# A minibinder against a xylose isomerase-like TIM barrel protein

The target is a xylose isomerase-like TIM barrel domain-containing protein from Gammaproteobacteria.

Target sequence: MPEPHRRLDQSRPGRYPRRGRGDREYGGPGHQPGWRFEHLAEIIEQVDDKSRVGVCIDTCHAFAAGYDLRTPEACTATLDEFGKVVGFDYLRGMHLNDAKSEFASRVDRHHSLGRGNIGLDAFTTIMRDPRIDEIPLVLETIEPEIWAEEIAWLRAQAANE

Starting binder, 63 residues: MKYKGIGPTIEIIGTKEQAEQFIKIAERVLPNYDLRIGRKDFYPLEEDEEDSLVSIRIENPIN

Here is the predicted structure of the unmutated complex.
């Protein structure tokens, strides 16, 4: 069932008045990514009762933030990094979406599985990773007429190795 | 122009005080990020149950 509105009052005075100075980017091969897994870990570290905390990751959002998924090896490395930095005990859900947007673009544009810039190998890798077996996986892809095919394909990936 | 990337969601289920603490922690860790904060209160099924859910979505900063 869809949840009611999630928006709450944003009147806190913490809005930063001056512009960020992210211009000293560490660009490895590109721009500094947006959010990082370390941000989640820092929040979790400070929570007293960590048993009540959970995280949801969207594949398109992670790709846009600079976590590569485009090969089985890249996807495994991203999942391994999530496990090392945050831990799969905190992963409570994933949204599976391909991306119209580019790697590390910081732009969130979903696409249907296999029709975007991530590609199908990511989703096969995810469906076969035993660390993800017990969590909800949700599509938010953009072509409703093929959702049944996408779901069937994902289920087939989990069954076939 | 100018799309912000939408990031991950991090959530807590706890007492009202735990929910408020969670929000303050996130704001302290991420002072330069937009945070979309949602809260839902549930009817308790048992007297001891925690009945506040806070969802925080982390968005990229906009330059």
């Amino acid at each position: 069932m869809p949840e009611p509105h999630r928006r709450l009052d944003q009147s806190r005075p913490g809005r930063y008045p001056r512009r960020g100075r992210g211009d000293r980017e560490y660009g490895g091969p590109g721009h500094q990514p947006g959010w990082r897994f370390e941000h989640l870990a820092e929040i979790i570290e400070q929570v007293d009762d960590k048993s009540r905390v959970g995280v949801c990751i969207d594949t398109c959002h992670a790709f846009a933030a600079g976590y590569d998924l485009r090969t089985p090896e890249a996807c495994t490395a991203t999942l391994d990094e999530f496990g090392k930095v945050v831990g799969f005990d905190y992963l409570r859900g994933m949204h599976l979406n391909d991306a119209k947007s580019e790697f590390a673009s910081r732009v969130d544009r979903h696409h249907s599985l296999g029709r975007g810039n991530i590609g199908l190998d990511a989703f096969t890798t995810i469906m076969r990773d035993p660390r993800i077996d017990e969590i909800p996986l949700v599509l938010e892809t953009i072509e409703p007429e093929i959702w049944a095919e996408e779901i069937a394909w994902l289920r087939a990936q989990a069954a076939n190795e | 122009m100018k799309y912000k990337g939408i990031g991950p969601t991090i959530e807590i289920i706890g007492t009202k005080e735990q929910a408020e603490q969670f929000i303050k922690i996130a704001e302290r860790v991420l002072p330069n990020y937009d945070l979309r904060i949602g809260r839902k209160d549930f009817y308790p099924l048992e007297e001891d149950e925690e009945d506040s859910l806070v969802s925080i979505r982390i968005e990229n900063p906009i330059n």

The site combines a strand edge with a hydrophobic patch. The binder's second strand forms backbone hydrogen bonds with target Arg52, Gly54 and Cys56. Its side chains, together with those of the binder's first helix, cover target Trp35, Leu40, Ile43, Val47 and Val53. The binder loop before that strand lies against target His61 and Asp108.

All structures and effects here are computed predictions, with no laboratory measurement behind them. Each round alters the working design, meaning the best so far, and is compared with it.

## The paired strand and its surroundings

Round 1 tries Ile10Val, and the predicted effect is unfavorable for binding. From the paired strand, binder Ile10 reaches target Leu40, Ile43, Ile44 and Val53. Valine, one carbon smaller, meets Ile43 and Val55 and probably fills the patch less well. The binder also shifts on the target, as it does with every substitution, so local explanations remain inferences.

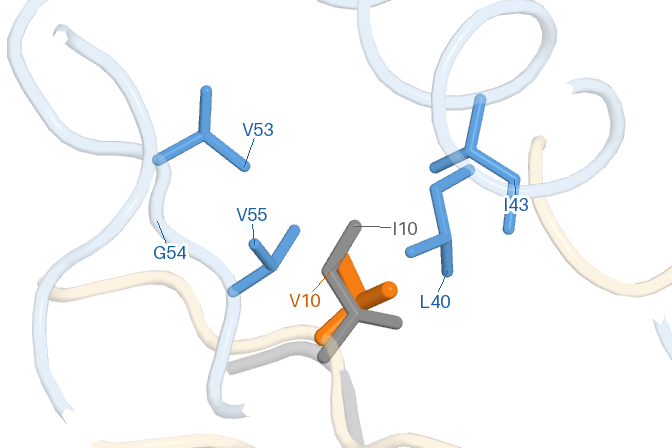
Ile10Val beside target Leu40, Ile43, Val53 and Val55, with the old binder laid onto the new pose, the old side chain gray, the new one orange and target residues blue. The close-ups each come from a single predicted structure, whose polar contacts are dashed; the discussion ignores those that don't recur across predictions.

With Asn63Gly in round 2, the modelled complex holds about as well as before. The binder's terminal residue trades a glancing contact with target Arg19 for one with Arg15, which suggests that its side chain contributes little. Asn63 stays.

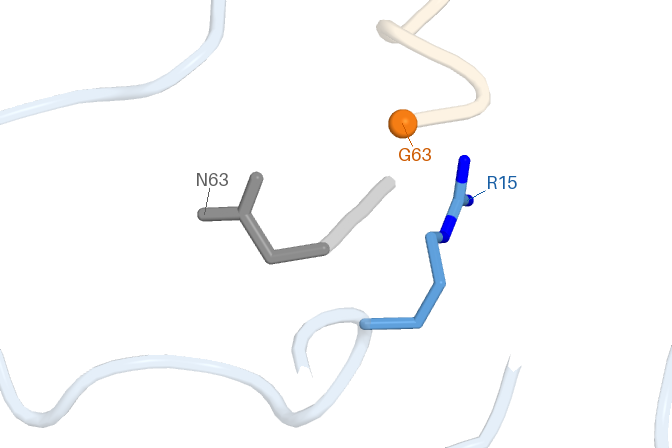
Asn63Gly near target Arg15, with the old binder laid onto the new pose.

In round 3, Ile58Thr yields a binder expected to grip less firmly than the working design. Ile58, on the binder's fourth strand, grazes target Trp35, Leu40 and Ile43, whereas threonine makes no lasting contact. Binder Ile6 also leaves target His61 for Trp35 and Arg106. A smaller, polar residue may unsettle this hydrophobic margin.

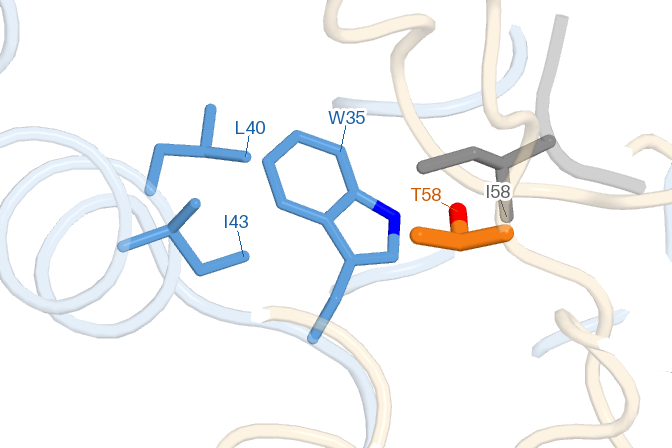
Ile58Thr with target Trp35, Leu40 and Ile43.

Round 4 brings Ile12Phe, and there is reason to expect stronger binding. On the paired strand, isoleucine rests against target Arg52 and Val53. Phenylalanine keeps Arg52 and reaches Val47 in place of Val53, so its broad ring plausibly spans the space between the target's strand and helix better. Phe12 enters the working design.

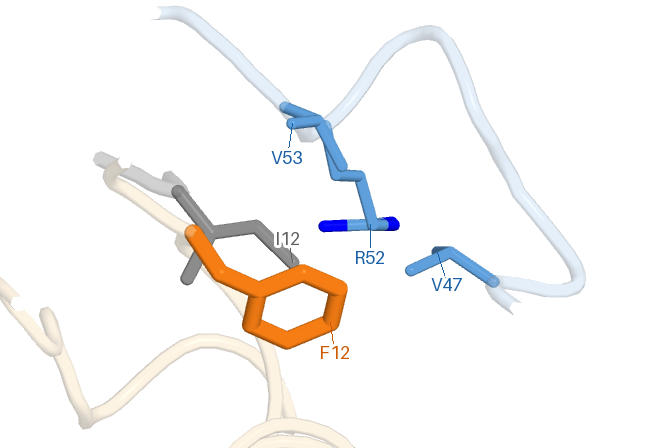
Ile12Phe with target Val47, Arg52 and Val53.

The round 5 variant, Glu20Arg with Gly38Pro, shows a loss of predicted affinity. These positions, in the binder's first helix and third strand, have no stable target contact before or after. Target Arg52 switches its salt bridge from binder Glu50 to Asp51. Proline could distort the strand, but the two substitutions cannot be judged separately, and neither is kept.

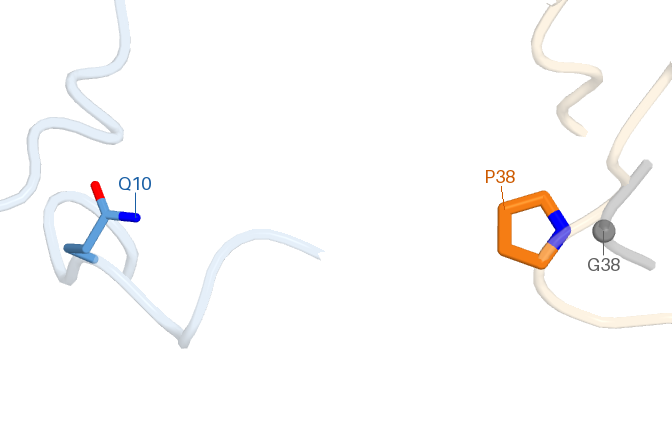
Gly38Pro with target Gln10.

In round 6, Thr9Ile keeps predicted binding steady. Either residue pairs with target Cys56 through the backbone, and both have the β-branched shape that suits a strand, which may explain the tolerance. The working design is unchanged.

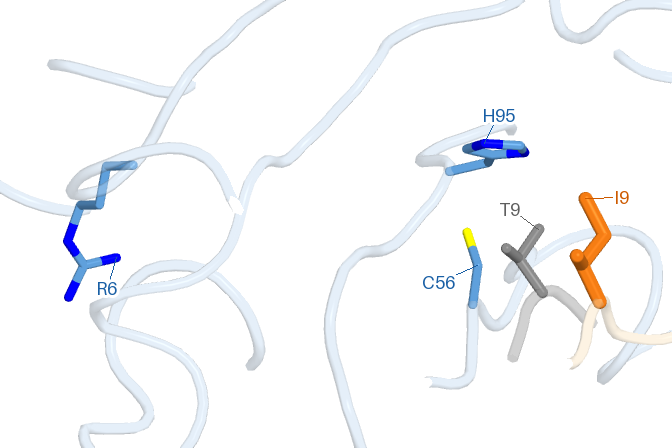
Thr9Ile with target Arg6, Cys56 and His95.

## The rim and the hydrophobic patch

Round 7 tries Asn60Arg, and the computed effect is neutral for binding. Asn60, on the binder's fourth strand, lies against target Arg106 and hydrogen-bonds to its backbone. Arginine gives this up and only brushes target Asp23, Arg24 and Tyr26, so the original contact appears dispensable. The substitution is not adopted.

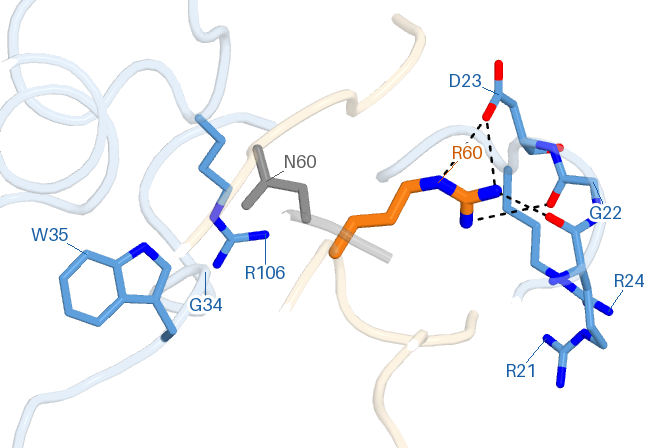
Asn60Arg with target Asp23, Arg24, Trp35 and Arg106.

Owing to Ile10Trp in round 8, the complex is predicted to weaken. Tryptophan retains isoleucine's current target partners, Leu40, Ile43, Val53 and Val55, and adds Ile44. However, binder Phe12 loses target Val47, and binder Glu50 loses its salt bridge to target Arg52. Since valine also fares worse, the patch seems to suit the intermediate size of isoleucine.

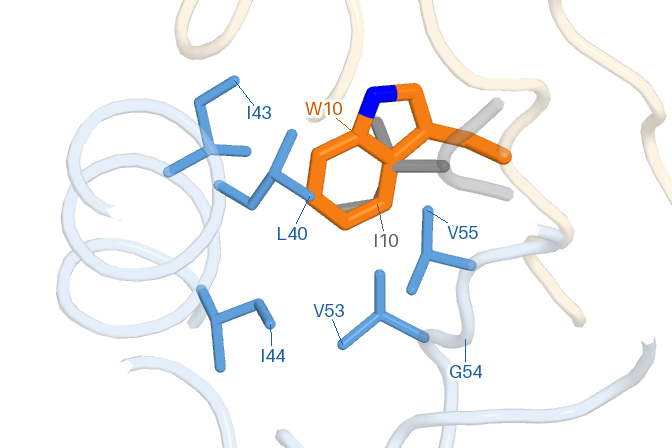
Ile10Trp among target Leu40, Ile43, Ile44, Val53 and Val55.

In round 9, Arg36Ser yields a binder modelled to grip about as firmly as the working design. Arg36, on the binder's third strand, sits near the like charge of target Arg7 in the starting complex, but has no persistent partner in the working design. Serine merely skims target Arg18. Removing the charge brings no evident benefit, and Arg36 stays.

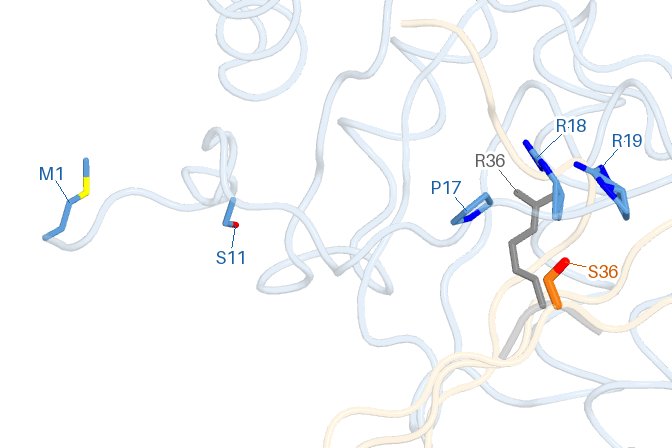
Arg36Ser with target Pro17, Arg18 and Arg19.

Round 10 brings Asn60Ile, which is expected to make binding neither stronger nor weaker. Isoleucine cannot form the side-chain hydrogen bond to target Arg106 and instead lightly touches target Trp35 and Leu40. Binder Ile62 settles against target His61 and Arg106, perhaps offsetting contacts lost elsewhere. The working design keeps Asn60.

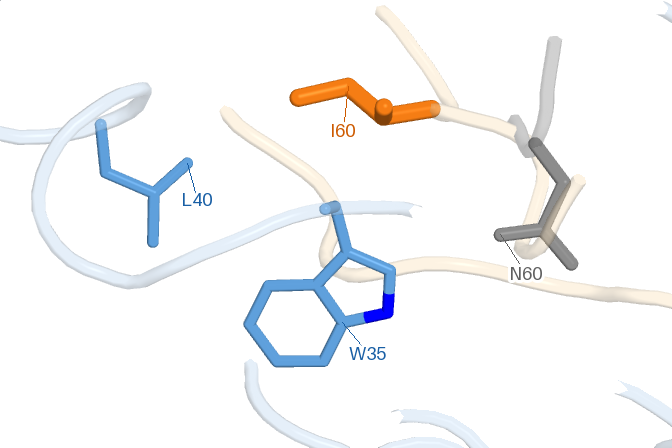
Asn60Ile near target Trp35 and Leu40, with the old binder laid onto the new pose.

The round 11 variant, Gly14Tyr, shows a large loss of predicted affinity. Glycine, at the end of the paired strand, hardly meets target Arg52. Tyrosine presses on target Val53, while binder Ile10 loses both Val53 and Val55 and the salt bridge from binder Glu50 to target Arg52 disappears. The ring seems to gain its contact at the expense of more useful ones.

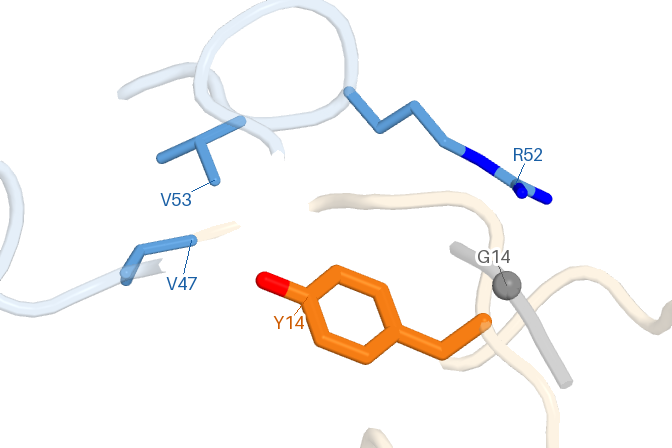
Gly14Tyr with target Val47, Arg52 and Val53.

## The target's loops

In round 12, Gly5Arg lowers predicted binding. This binder loop position exchanges a faint contact with target Asp108 for one with Arg106, which explains little. The loop may need glycine's backbone freedom, and a positive charge beside a target arginine is unlikely to help.

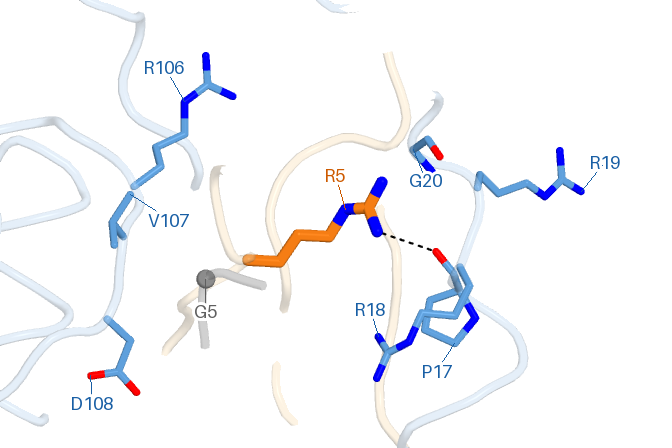
Gly5Arg with target Arg18, Arg19, Arg106 and Asp108.

Round 13 tries Pro61Leu, and the predicted effect is favorable for binding. Proline, on the binder's fourth strand, grazes target Pro33, Gly34 and Arg106, while leucine has no lasting target contact. The benefit is therefore probably indirect, perhaps because replacing proline frees the strand's backbone.

In the new pose, binder Leu30 meets target Ile43, binder Tyr33 hydrogen-bonds to target Glu42, and binder Ile6 trades packing against target Asp108 for a backbone hydrogen bond to it. Some packing on target Val47 and Val53 is lost. Leu61 joins Phe12 in the working design.

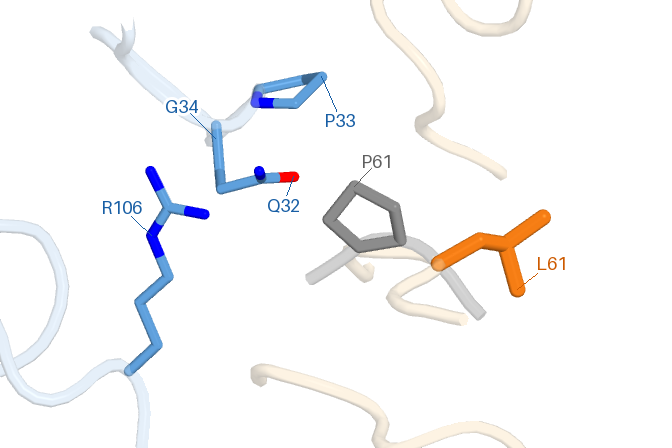
Pro61Leu with target Gln32, Pro33, Gly34 and Arg106.

Owing to Thr9Ile and Asn60Gln together in round 14, the modelled complex strengthens. Binder position 9 keeps its backbone bond to target Cys56. Glutamine, one methylene longer than asparagine, still lies against target Gly34 and adds a hydrogen bond to the backbone of Trp35. Binder Ile6 moves off target His61, bonding to Trp35 and resting on Arg106 and Asp108.

The longer amide is an attractive explanation, since Thr9Ile alone is neutral in round 6. That comparison precedes Leu61, however, and Asn60Gln is never tried alone, so the credit belongs to the pair. Both are carried forward.

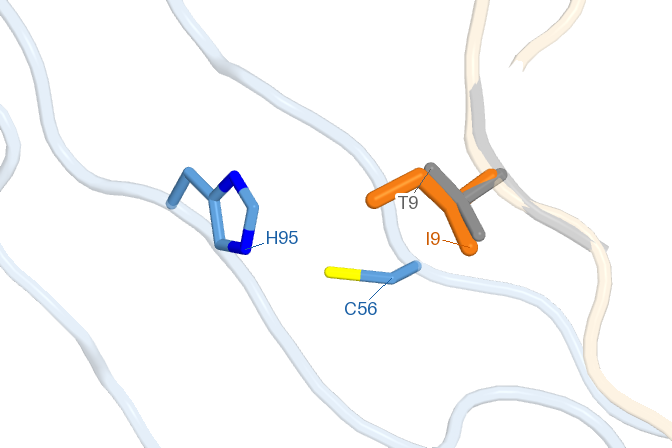
Thr9Ile with target Cys56 and His95.

In round 15, Gly5Ala yields a binder predicted to grip far less firmly than the working design. Both residues make only slight contact with target His61 and Asp108. Farther away, binder Tyr33 loses target Glu42 and binder Leu35 loses target Trp35, although binder Ile10 and Phe22 gain packing. With both alanine and arginine unfavorable, a likely inference is that this loop takes a shape best suited to glycine.

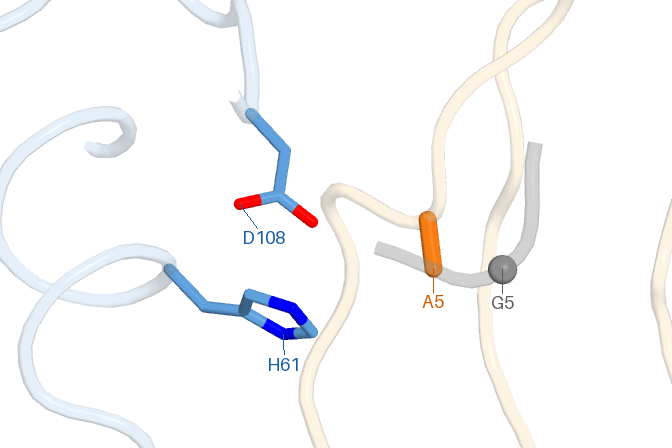
Gly5Ala near target His61 and Asp108, with the old binder laid onto the new pose.

## The helix face and the strand edge

Round 16 brings Leu30Val, and there is reason to expect much weaker binding. From the binder's first helix, leucine reaches target Ile43, whereas valine lies against target Trp35 and His39. Hydrogen bonds from binder Ile6 to target Trp35 and from binder Arg57 to target His61 are lost. Valine's shorter reach and poorer fit to a helix may both contribute.

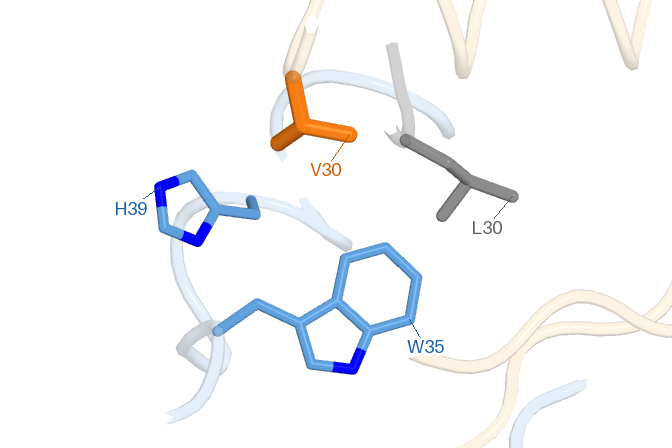
Leu30Val near target Trp35 and His39, with the old binder laid onto the new pose.

The round 17 variant, Ile13Glu, shows a large drop in predicted affinity. Glutamate preserves this strand position's backbone bonds to target Arg52 and adds a salt bridge to target Arg6. Yet amid other rearrangements, binder Leu30 loses target Ile43 and binder Tyr33 loses its bond to target Glu42. Glutamate favors strands less than isoleucine does, and the new charge pair may draw the binder into a poorer pose.

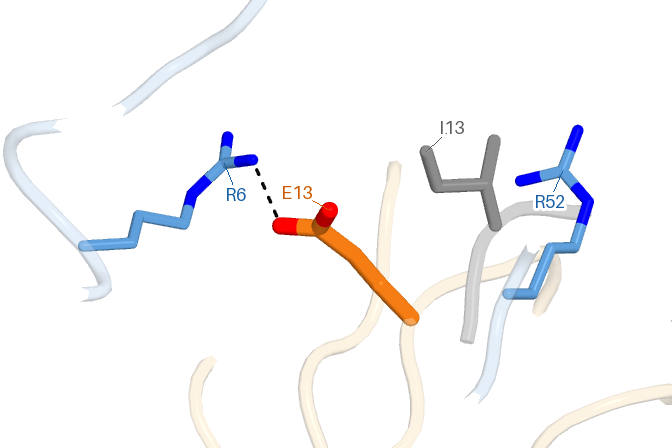
Ile13Glu with target Arg6 and Arg52.

## The interface as a whole

The best design is the one from round 14. It carries Thr9Ile, Ile12Phe, Asn60Gln and Pro61Leu, is predicted to bind far better than the start, and has a confidently modelled interface.

Final binder: MKYKGIGPIIEFIGTKEQAEQFIKIAERVLPNYDLRIGRKDFYPLEEDEEDSLVSIRIEQLIN

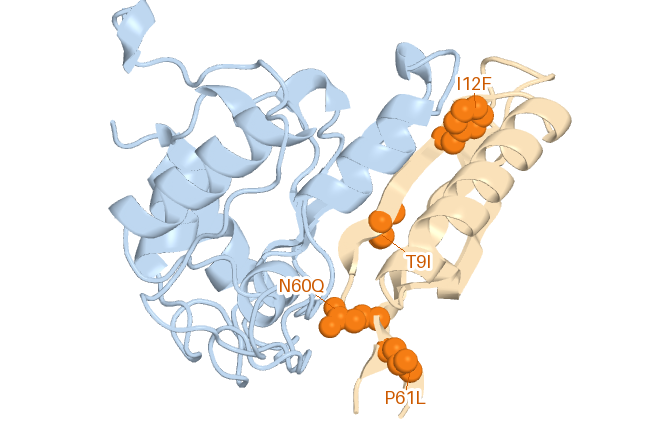
The final complex, with the target pale blue, the binder pale orange and the side chains that differ from the start as orange spheres.

The predictions favor a binder strand whose positions 9, 11 and 13 pair through the backbone with target Cys56, Gly54 and Arg52. Around it they favor hydrophobic side chains of fitting size: isoleucine at 10 against target Leu40, Ile43 and Val55, phenylalanine at 12 against target Arg52, and leucine at 30 against target Ile43. Binder Pro8, Ile25, Val29 and Leu35 complete this surface, though none is varied.

At the rim, the favored model has hydrogen bonds from binder Tyr33 to target Glu42, from binder Arg57 to target His61, and from binder Gln60 to the backbone of target Trp35. Gln60 is supported only in company with Ile9. The predictions also prefer glycine at binder position 5 and leucine over proline at 61, apparently for the sake of backbone shape.

They disfavor shrinking or enlarging binder Ile10, a bulky ring at 14, valine at 30, threonine at 58, glutamate at 13, and Glu20Arg combined with Gly38Pro. On this target, a new contact is best judged by what happens to the rest of the predicted interface.